The target is a DUF3088 domain-containing protein from Xanthomonas.

Target sequence: MAFTPLSPIACCCATWRLVLVVRAEPLARPHLPPGERSVSNPPVRDTLFLADTAFAVEGAGPFYCGDCIAIEGLLSIAPAIAQGLEIRRLAFPRPRQVLVDLLGEQQQSLPVLVLAGTDVEVAGSKPAGHYRVIDDEAAIRAYLSHRFAVARQR

Starting minibinder sequence: SVIDNLYEIQEEMMAAARSSESLPESKDLYDGAYEFNGIVRRNLMWAREYYEMDGSEKNRRMVERLEKLLEKVKELIRFVKEVMAKQ

A model of the two together, with the target as the first chain:
């Protein structure tokens, strides 16, 4: 039967994420000289940073990051997770400039999950820069299992 | 305005939360509210940069309105969690 006009979800085609894409236009970004900003483009969505799947260290390799591979495994069995967050794979060597710019020099470890809603208390999270992060692999997997209602570690 | 529109969205999401009758509906709303918090926070960070560049009353007001909105969005998220828990 017909849904009330008060709920965009009552429409067969709308989700609140889609409503936000259409309606939540941002403020114009301030123009600052490029070398003077601490954060160039703050994330809107939770952002998962991982090491590249294979990398060299001081001419040796190839290696993979053990903690990252556990999260890659979860992404493989639950691909819907990738639809709900931003995933970025970074070169292994430090400095990891994108993390330095976002979180500060002391928060460059991988994997790390940056929580866009920094005021929402999340188990295993800690402050870093203007955000809260989870930088423990098992805690990241627990968060993802809970948020996306996917299989959790036994 | 941008900020007026964001306030309107917050009011609509809260109304949807009060009328939610199913877990799939309230889960979608929770996911939306979570992302909306990020959107408001990004706008607030930019508004604070405007205010640092130019301490006008207009820019001060902009920051104030977004700070208030962010608090309302936190309340929305808490409320949606309570609604979900009852379903």
């Amino acid at each position: 039967m017909a849904f009330t006009p008060l709920s965009p979800i009552a429409c067969c085609c709308a989700t609140w994420r889609l409503v936000l894409v259409v309606r939540a236009e941002p403020l114009a970004r301030p123009h600052l000289p490029p070398g003077e900003r601490s954060v160039s483009n703050p994330p809107v969505r939770d952002t998962l940073f991982l090491a590249d799947t294979a990398f060299a260290v001081e001419g040796a390799g190839p290696f993979y990051c053990g903690d990252c591979i556990a999260i890659e495994g979860l992404l493989s069995i639950a691909p819907a997770i990738a639809q709900g967050l931003e995933i970025r794979r970074l070169a292994f060597p430090r400095p990891r400039q994108v993390l330095v710019d976002l979180l500060g020099e002391q928060q460059q470890s991988l994997p790390v999950l940056v929580l866009a809603g920094t005021d929402v208390e999340v188990a295993g999270s800690k402050p870093a820069g203007h955000y809260r992060v989870i930088d423990d692999e098992a805690a990241i997997r627990a968060y993802l299992s809970h948020r996306f209602a996917v299989a959790r570690q036994r | 305005s941008v900020i007026d529109n964001l306030y309107e969205i917050q009011e609509e999401m809260m109304a949807a939360a009060r009328s939610s009758e199913s877990l799939p509906e309230s889960k979608d709303l929770y996911d939306g509210a979570y992302e909306f918090n990020g959107i408001v926070r990004r706008n607030l960070m930019w508004a604070r940069e405007y205010y640092e560049m130019d301490g006008s009353e207009k820019n001060r007001r902009m920051v104030e309105r977004l700070e208030k909105l962010l608090e309302k969005v936190k309340e929305l998220i808490r409320f949606v969690k309570e609604v979900m828990a009852k379903q």

All structures and binding changes here are computed predictions, not measurements.

Is the binder mutation Lys81Leu expected to increase affinity for the target?

Result: No; essentially no change is expected. Neither side chain makes lasting contact with the target from this site on helix 3. The starting design remains the baseline, on which variants are built.

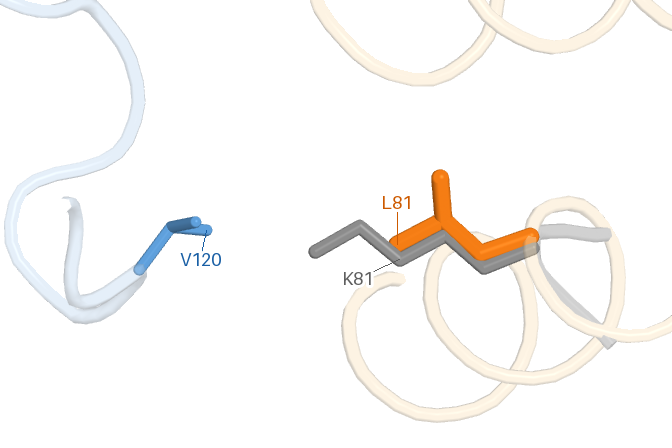
Lys81Leu is shown with target Val120, with the old side chain gray, the new one orange and the target blue. Only one of the repeated predictions is pictured each time, with dashes for its possible hydrogen bonds; the text goes by what most predictions agree on, which may be fewer bonds.

Can the Asn5Glu, Met45Arg and Trp46Tyr variant out-bind the baseline?

Result: No, it is predicted to roughly tie. On helix 1, binder Glu5 replaces a hydrogen bond to the backbone of target Arg23 with a salt bridge. On helix 2, binder Arg45 keeps methionine's partners, while Tyr46 trades packing against target Pro26 for a hydrogen bond to target Asn41. None is kept.

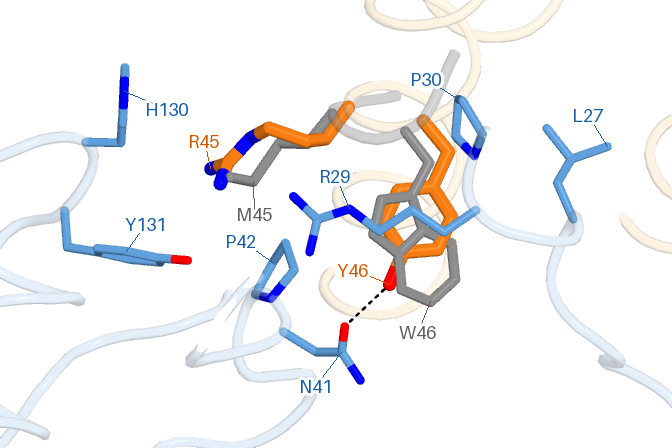
Trp46Tyr and Met45Arg appear with target Leu27, Asn41, Pro42 and His130.

Is Val2Leu likely to be harmful to binding?

Result: No, likely beneficial. Valine, at the start of helix 1, rests against target Pro26 and Leu27, whereas leucine only grazes these and Glu25, so the contacts do not explain the gain. This variant becomes the baseline.

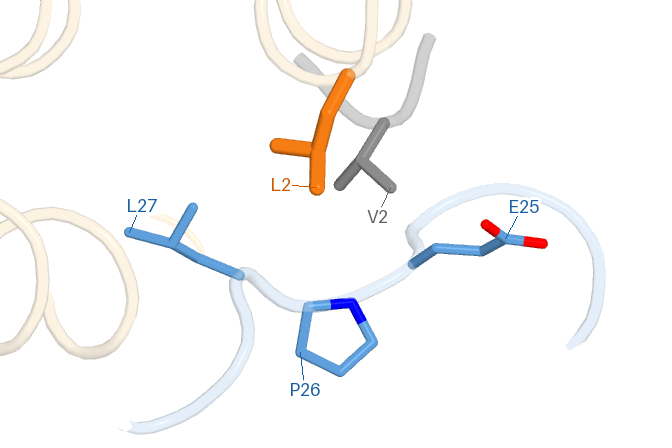
Val2Leu is shown with target Glu25, Pro26 and Leu27.

Are Arg42Met and Met62Leu expected to increase affinity?

Result: No; a decrease is expected. Binder Met42, on helix 2, adds packing against target Pro26 but cannot make arginine's hydrogen bond to the backbone of target Pro42. Binder Leu62, on helix 3, still meets target Leu27. The lost bond may matter, but either mutation could be responsible, and both are dropped.

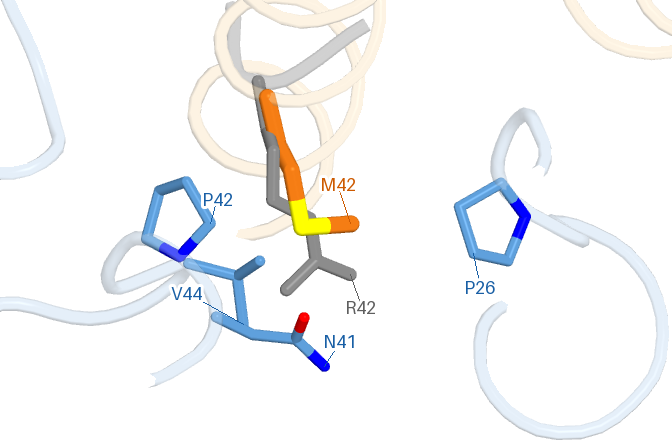
Arg42Met appears with target Pro26, Pro42 and Val44.

Can the Glu12Val, Glu35Tyr and Gly38Ile variant out-bind the baseline?

Result: No, it is predicted to fall far short, and no reliable complex emerges. In the baseline, binder Glu12 and Glu35 form salt bridges with target Arg23 and Arg17, while binder Gly38 skims target Val44 and Ala116. Removing the charges while adding bulk plausibly spoils the fit.

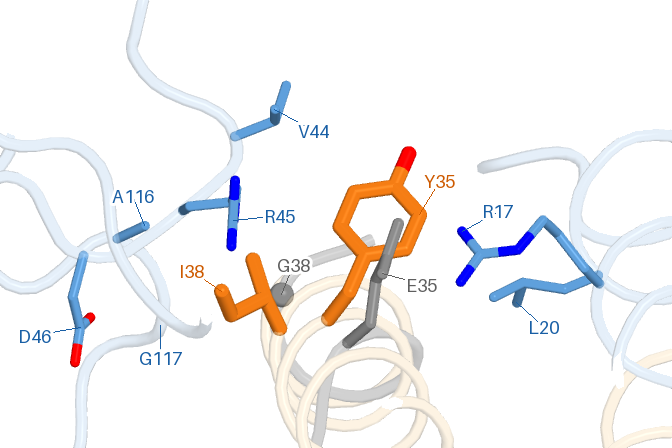
Glu35Tyr and Gly38Ile are shown with target Arg17, Val44 and Ala116.

Are Glu25Phe and Asp28Phe likely to be harmful to binding?

Result: Yes, likely very harmful. Early in helix 2, binder Phe25 reaches target Cys12, and binder Phe28 still hydrogen-bonds with target Trp16 but loses aspartate's contact with target Thr15. Farther away, binder Asn5 and Tyr50 also lose contacts, suggesting that the rings shift how the binder sits.

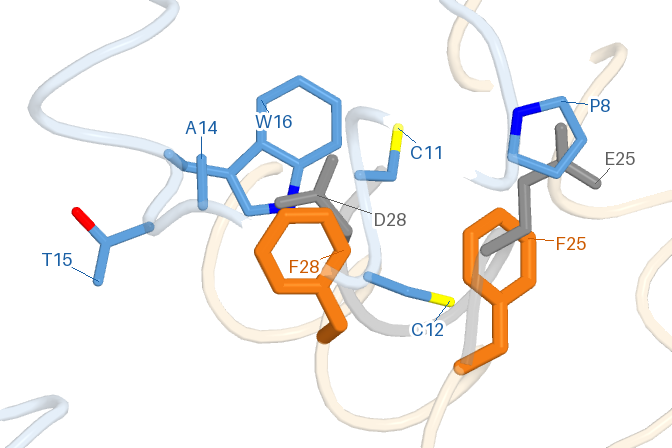
Asp28Phe and Glu25Phe appear with target Cys12, Thr15 and Trp16.

Are Asn37Arg, Arg42Gln and Tyr50Arg expected to increase affinity?

Result: No; a large decrease is expected. Along helix 2, position 37 moves its hydrogen bond from the backbone of target Thr118 to that of Gly117. Binder Gln42 and Arg50 preserve the existing hydrogen bonds but give up packing against target Pro42, Leu27 and Ala28. Thinner coverage of these loop residues may contribute.

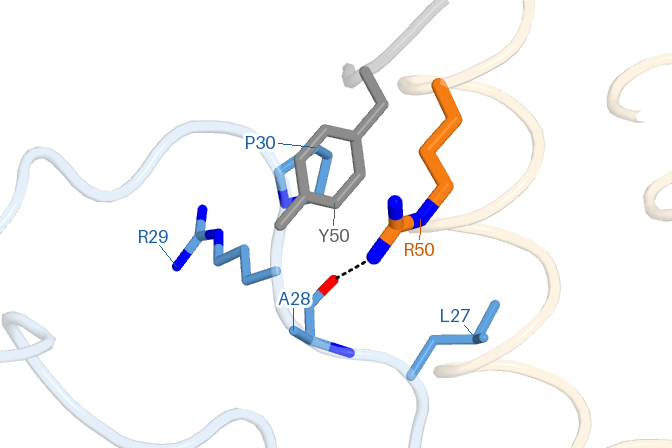
Tyr50Arg is shown with target Leu27, Ala28 and Pro30.

Can the Leu2Met and Ala16Leu variant out-bind the baseline?

Result: No, it is predicted to fall short. Binder Met2 lies against target Leu27, and binder Leu16, farther along helix 1, meets target Trp16 as alanine does. Leucine may crowd that ring, but the contacts show no clear cause.

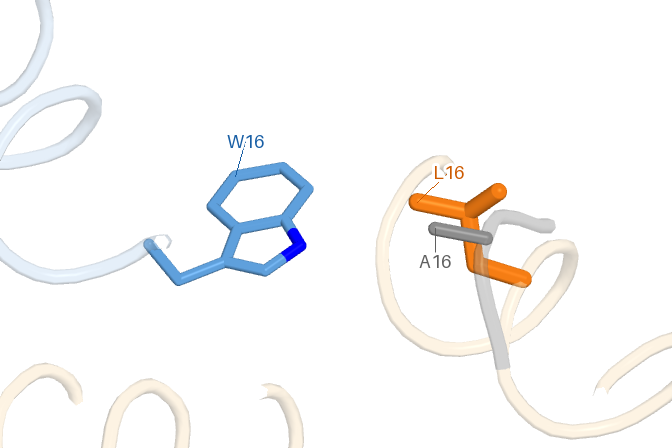
Ala16Leu appears with target Trp16.

Is Asn43Trp likely to be harmful to binding?

Result: Yes, likely harmful. Binder Asn43, on helix 2, hydrogen-bonds to the backbone of target Leu27. Tryptophan gives this up to lean on target Pro30, while binder Trp46 and Tyr50 lose their hold on target Leu27. A small polar side chain probably lets this loop settle against the helix where a bulky ring cannot.

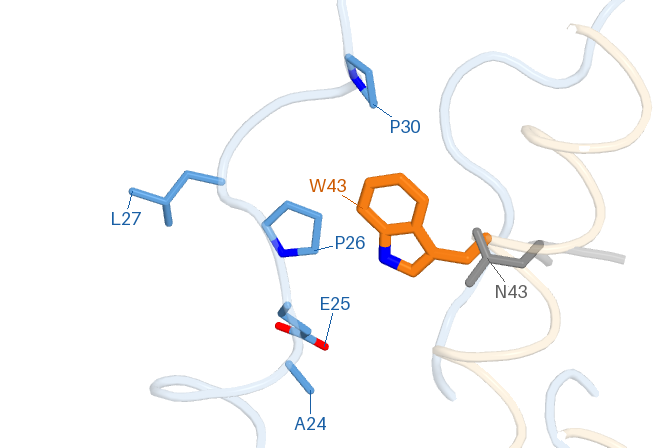
Asn43Trp is shown with target Pro26, Leu27 and Pro30.

Are Met13Phe, Tyr34Gln and Glu35Tyr expected to increase affinity?

Result: No; a decrease is expected. On helix 1, binder Phe13 stays against target Trp16 but leaves Leu20. On helix 2, binder Gln34 lacks tyrosine's hydrogen bonds to target Asp46 and Tyr143, and binder Tyr35 forfeits the salt bridge to target Arg17. These polar losses are plausible causes, though their effects cannot be separated.

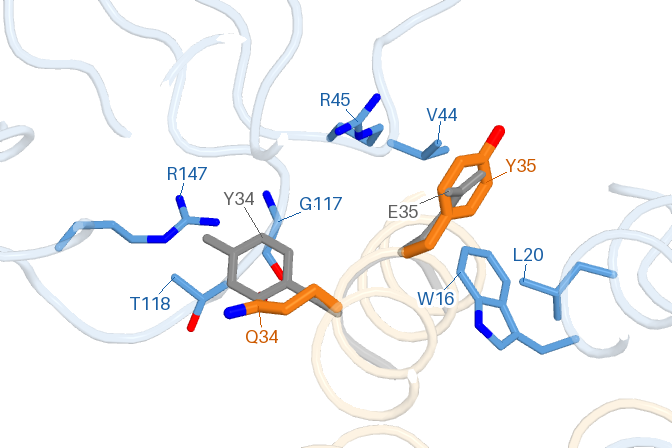
Tyr34Gln and Glu35Tyr appear with target Leu20, Val44, Arg45 and Arg147.

Can the Met53Gln variant out-bind the baseline?

Result: No, the prediction is a near tie. Methionine, late in helix 2, contacts target His31, while glutamine only brushes target Pro30 and His31. That packing seems to matter little, and the baseline stands.

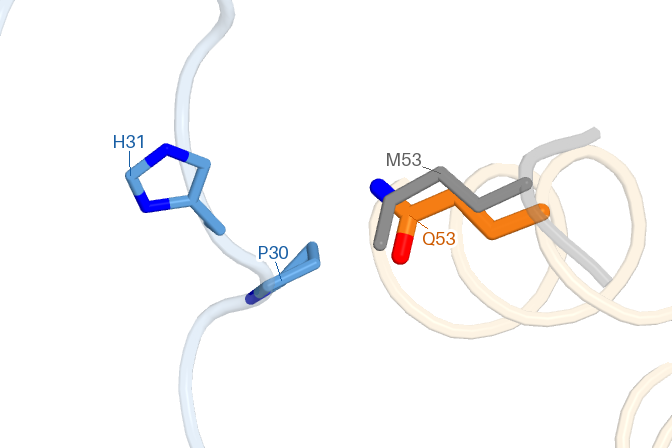
Met53Gln is shown with target Pro30 and His31.

Are Leu6Val, Glu12Asp and Tyr34Ile likely to be harmful to binding?

Result: Yes, likely very harmful, and the binder's placement becomes uncertain. In the baseline, binder Leu6 covers target Ala24 and binder Glu12 pairs with target Arg23; shorter side chains may not reach. Isoleucine also lacks the hydroxyl that tyrosine offers to target Asp46 and Tyr143.

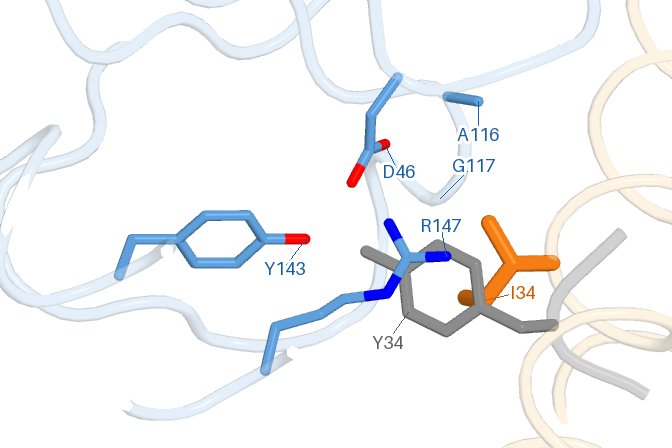
Tyr34Ile appears with target Asp46, Tyr143 and Arg147.

Are Leu2Val, Trp46Tyr and Tyr50Gln expected to increase affinity?

Result: Yes, an increase is expected. The restored binder Val2 sits against target Leu27. Binder Tyr46 retains target Leu27, Arg29 and Pro42 but releases Pro30, the only partner that binder Gln50 keeps. Hydrogen bonds to the target backbone at Ala28 and Pro42 disappear, so the contacts do not readily explain the gain. All three mutations enter the baseline.

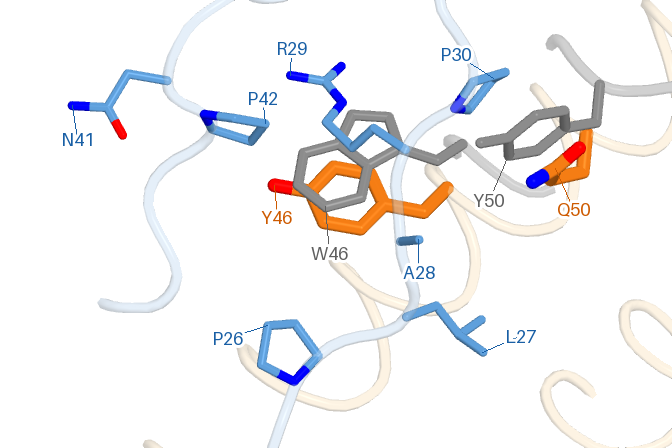
Trp46Tyr and Tyr50Gln are shown with target Leu27, Arg29, Pro30 and Pro42.

Can the Ile9Leu and Met45Tyr variant out-bind the baseline?

Result: No, it is predicted to fall far short. Binder Leu9, on helix 1, keeps isoleucine's contacts with target Arg23 and Ala24. Binder Tyr45 exchanges target His130 for Val39, and its neighbour Tyr46 loses target Leu27. The rigid ring may fit less well than flexible methionine, although altered branching at position 9 could also matter.

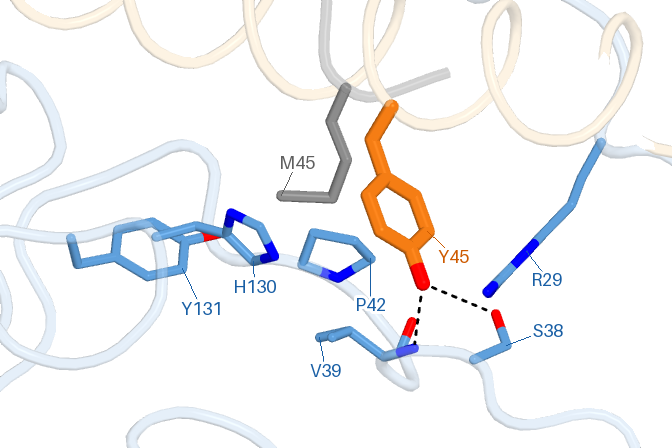
Met45Tyr appears with target Val39, Pro42 and His130.

Are Lys27Arg and Asn43Asp likely to be harmful to binding?

Result: No, likely beneficial. On helix 2, binder Arg27 hydrogen-bonds to the backbone of target Arg147, whereas lysine has no stable partner. Binder Asp43 preserves asparagine's size and its bond to the backbone of target Leu27. The added bond, a charged acceptor at position 43, or both may help. The pair joins the baseline.

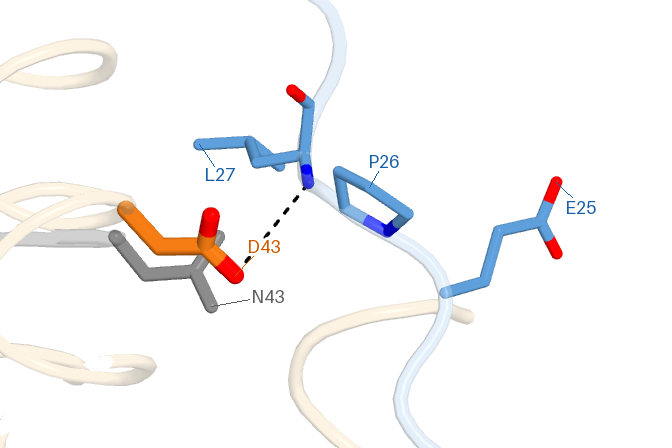
Asn43Asp is shown with target Glu25, Pro26 and Leu27.

Are Ile39Trp, Arg42Met and Tyr46Glu expected to increase affinity?

Result: No; a large decrease is expected, with no dependable binding arrangement. In the baseline, binder Ile39 on helix 2 nestles among target Leu20, Ala24 and Val44, where tryptophan may be too large. The other mutations remove an arginine and an aromatic ring that both rest on target Pro42, so the cause may be shared.

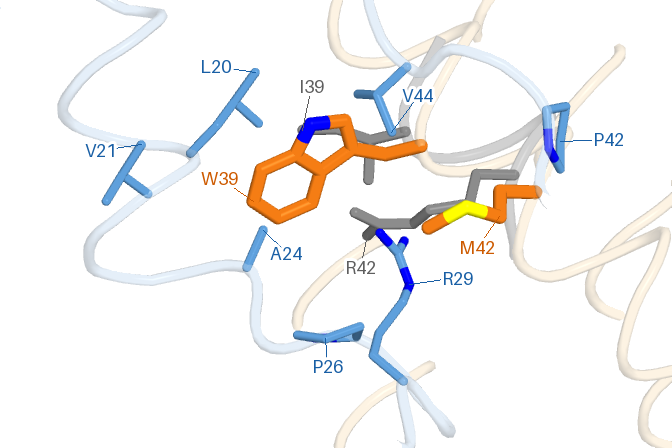
Ile39Trp and Arg42Met appear with target Leu20, Ala24, Pro42 and Val44.

The best design overall carries Lys27Arg, Asn43Asp, Trp46Tyr and Tyr50Gln, with position 2 back at valine. It is predicted to bind far better than the starting design, through a confidently modelled interface.

Final sequence: SVIDNLYEIQEEMMAAARSSESLPESRDLYDGAYEFNGIVRRDLMYAREQYEMDGSEKNRRMVERLEKLLEKVKELIRFVKEVMAKQ

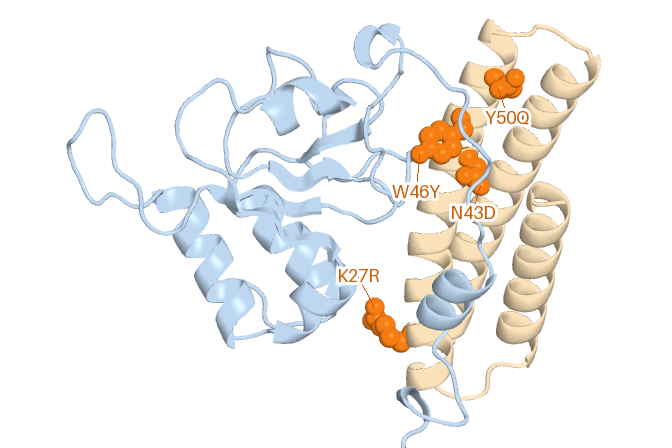
The final complex shows the target in pale blue, the binder in pale orange and side chains that differ from the start as orange spheres.

For this target, the predictions favor a nonpolar binder face with polar anchors around it. Binder Leu6, Ile9, Met13, Ala16, Leu29, Phe36 and Ile39 cover the target helix bearing Trp16, Leu20 and Ala24. Glutamates at binder positions 12 and 35 pair with target arginines, and binder Tyr34 bonds to target Asp46 and Tyr143. Binder Arg27, Asp28, Arg41 and a small polar residue at 43 engage the target backbone. Against the target loops around Leu27 and Pro42, the favored binder combination is Arg42, a flexible side chain at 45, Tyr46 and Gln50. Binder positions 53 and 81 appear more tolerant.

The predictions disfavor tryptophan at binder position 43. They also disfavor variants that remove or shorten the anchoring glutamates, replace Tyr34 or Arg42, or put bulky groups at 16, 25, 28, 38 or 39 or a ring at 45, although those lessons come from combined mutations and are less certain for any single position.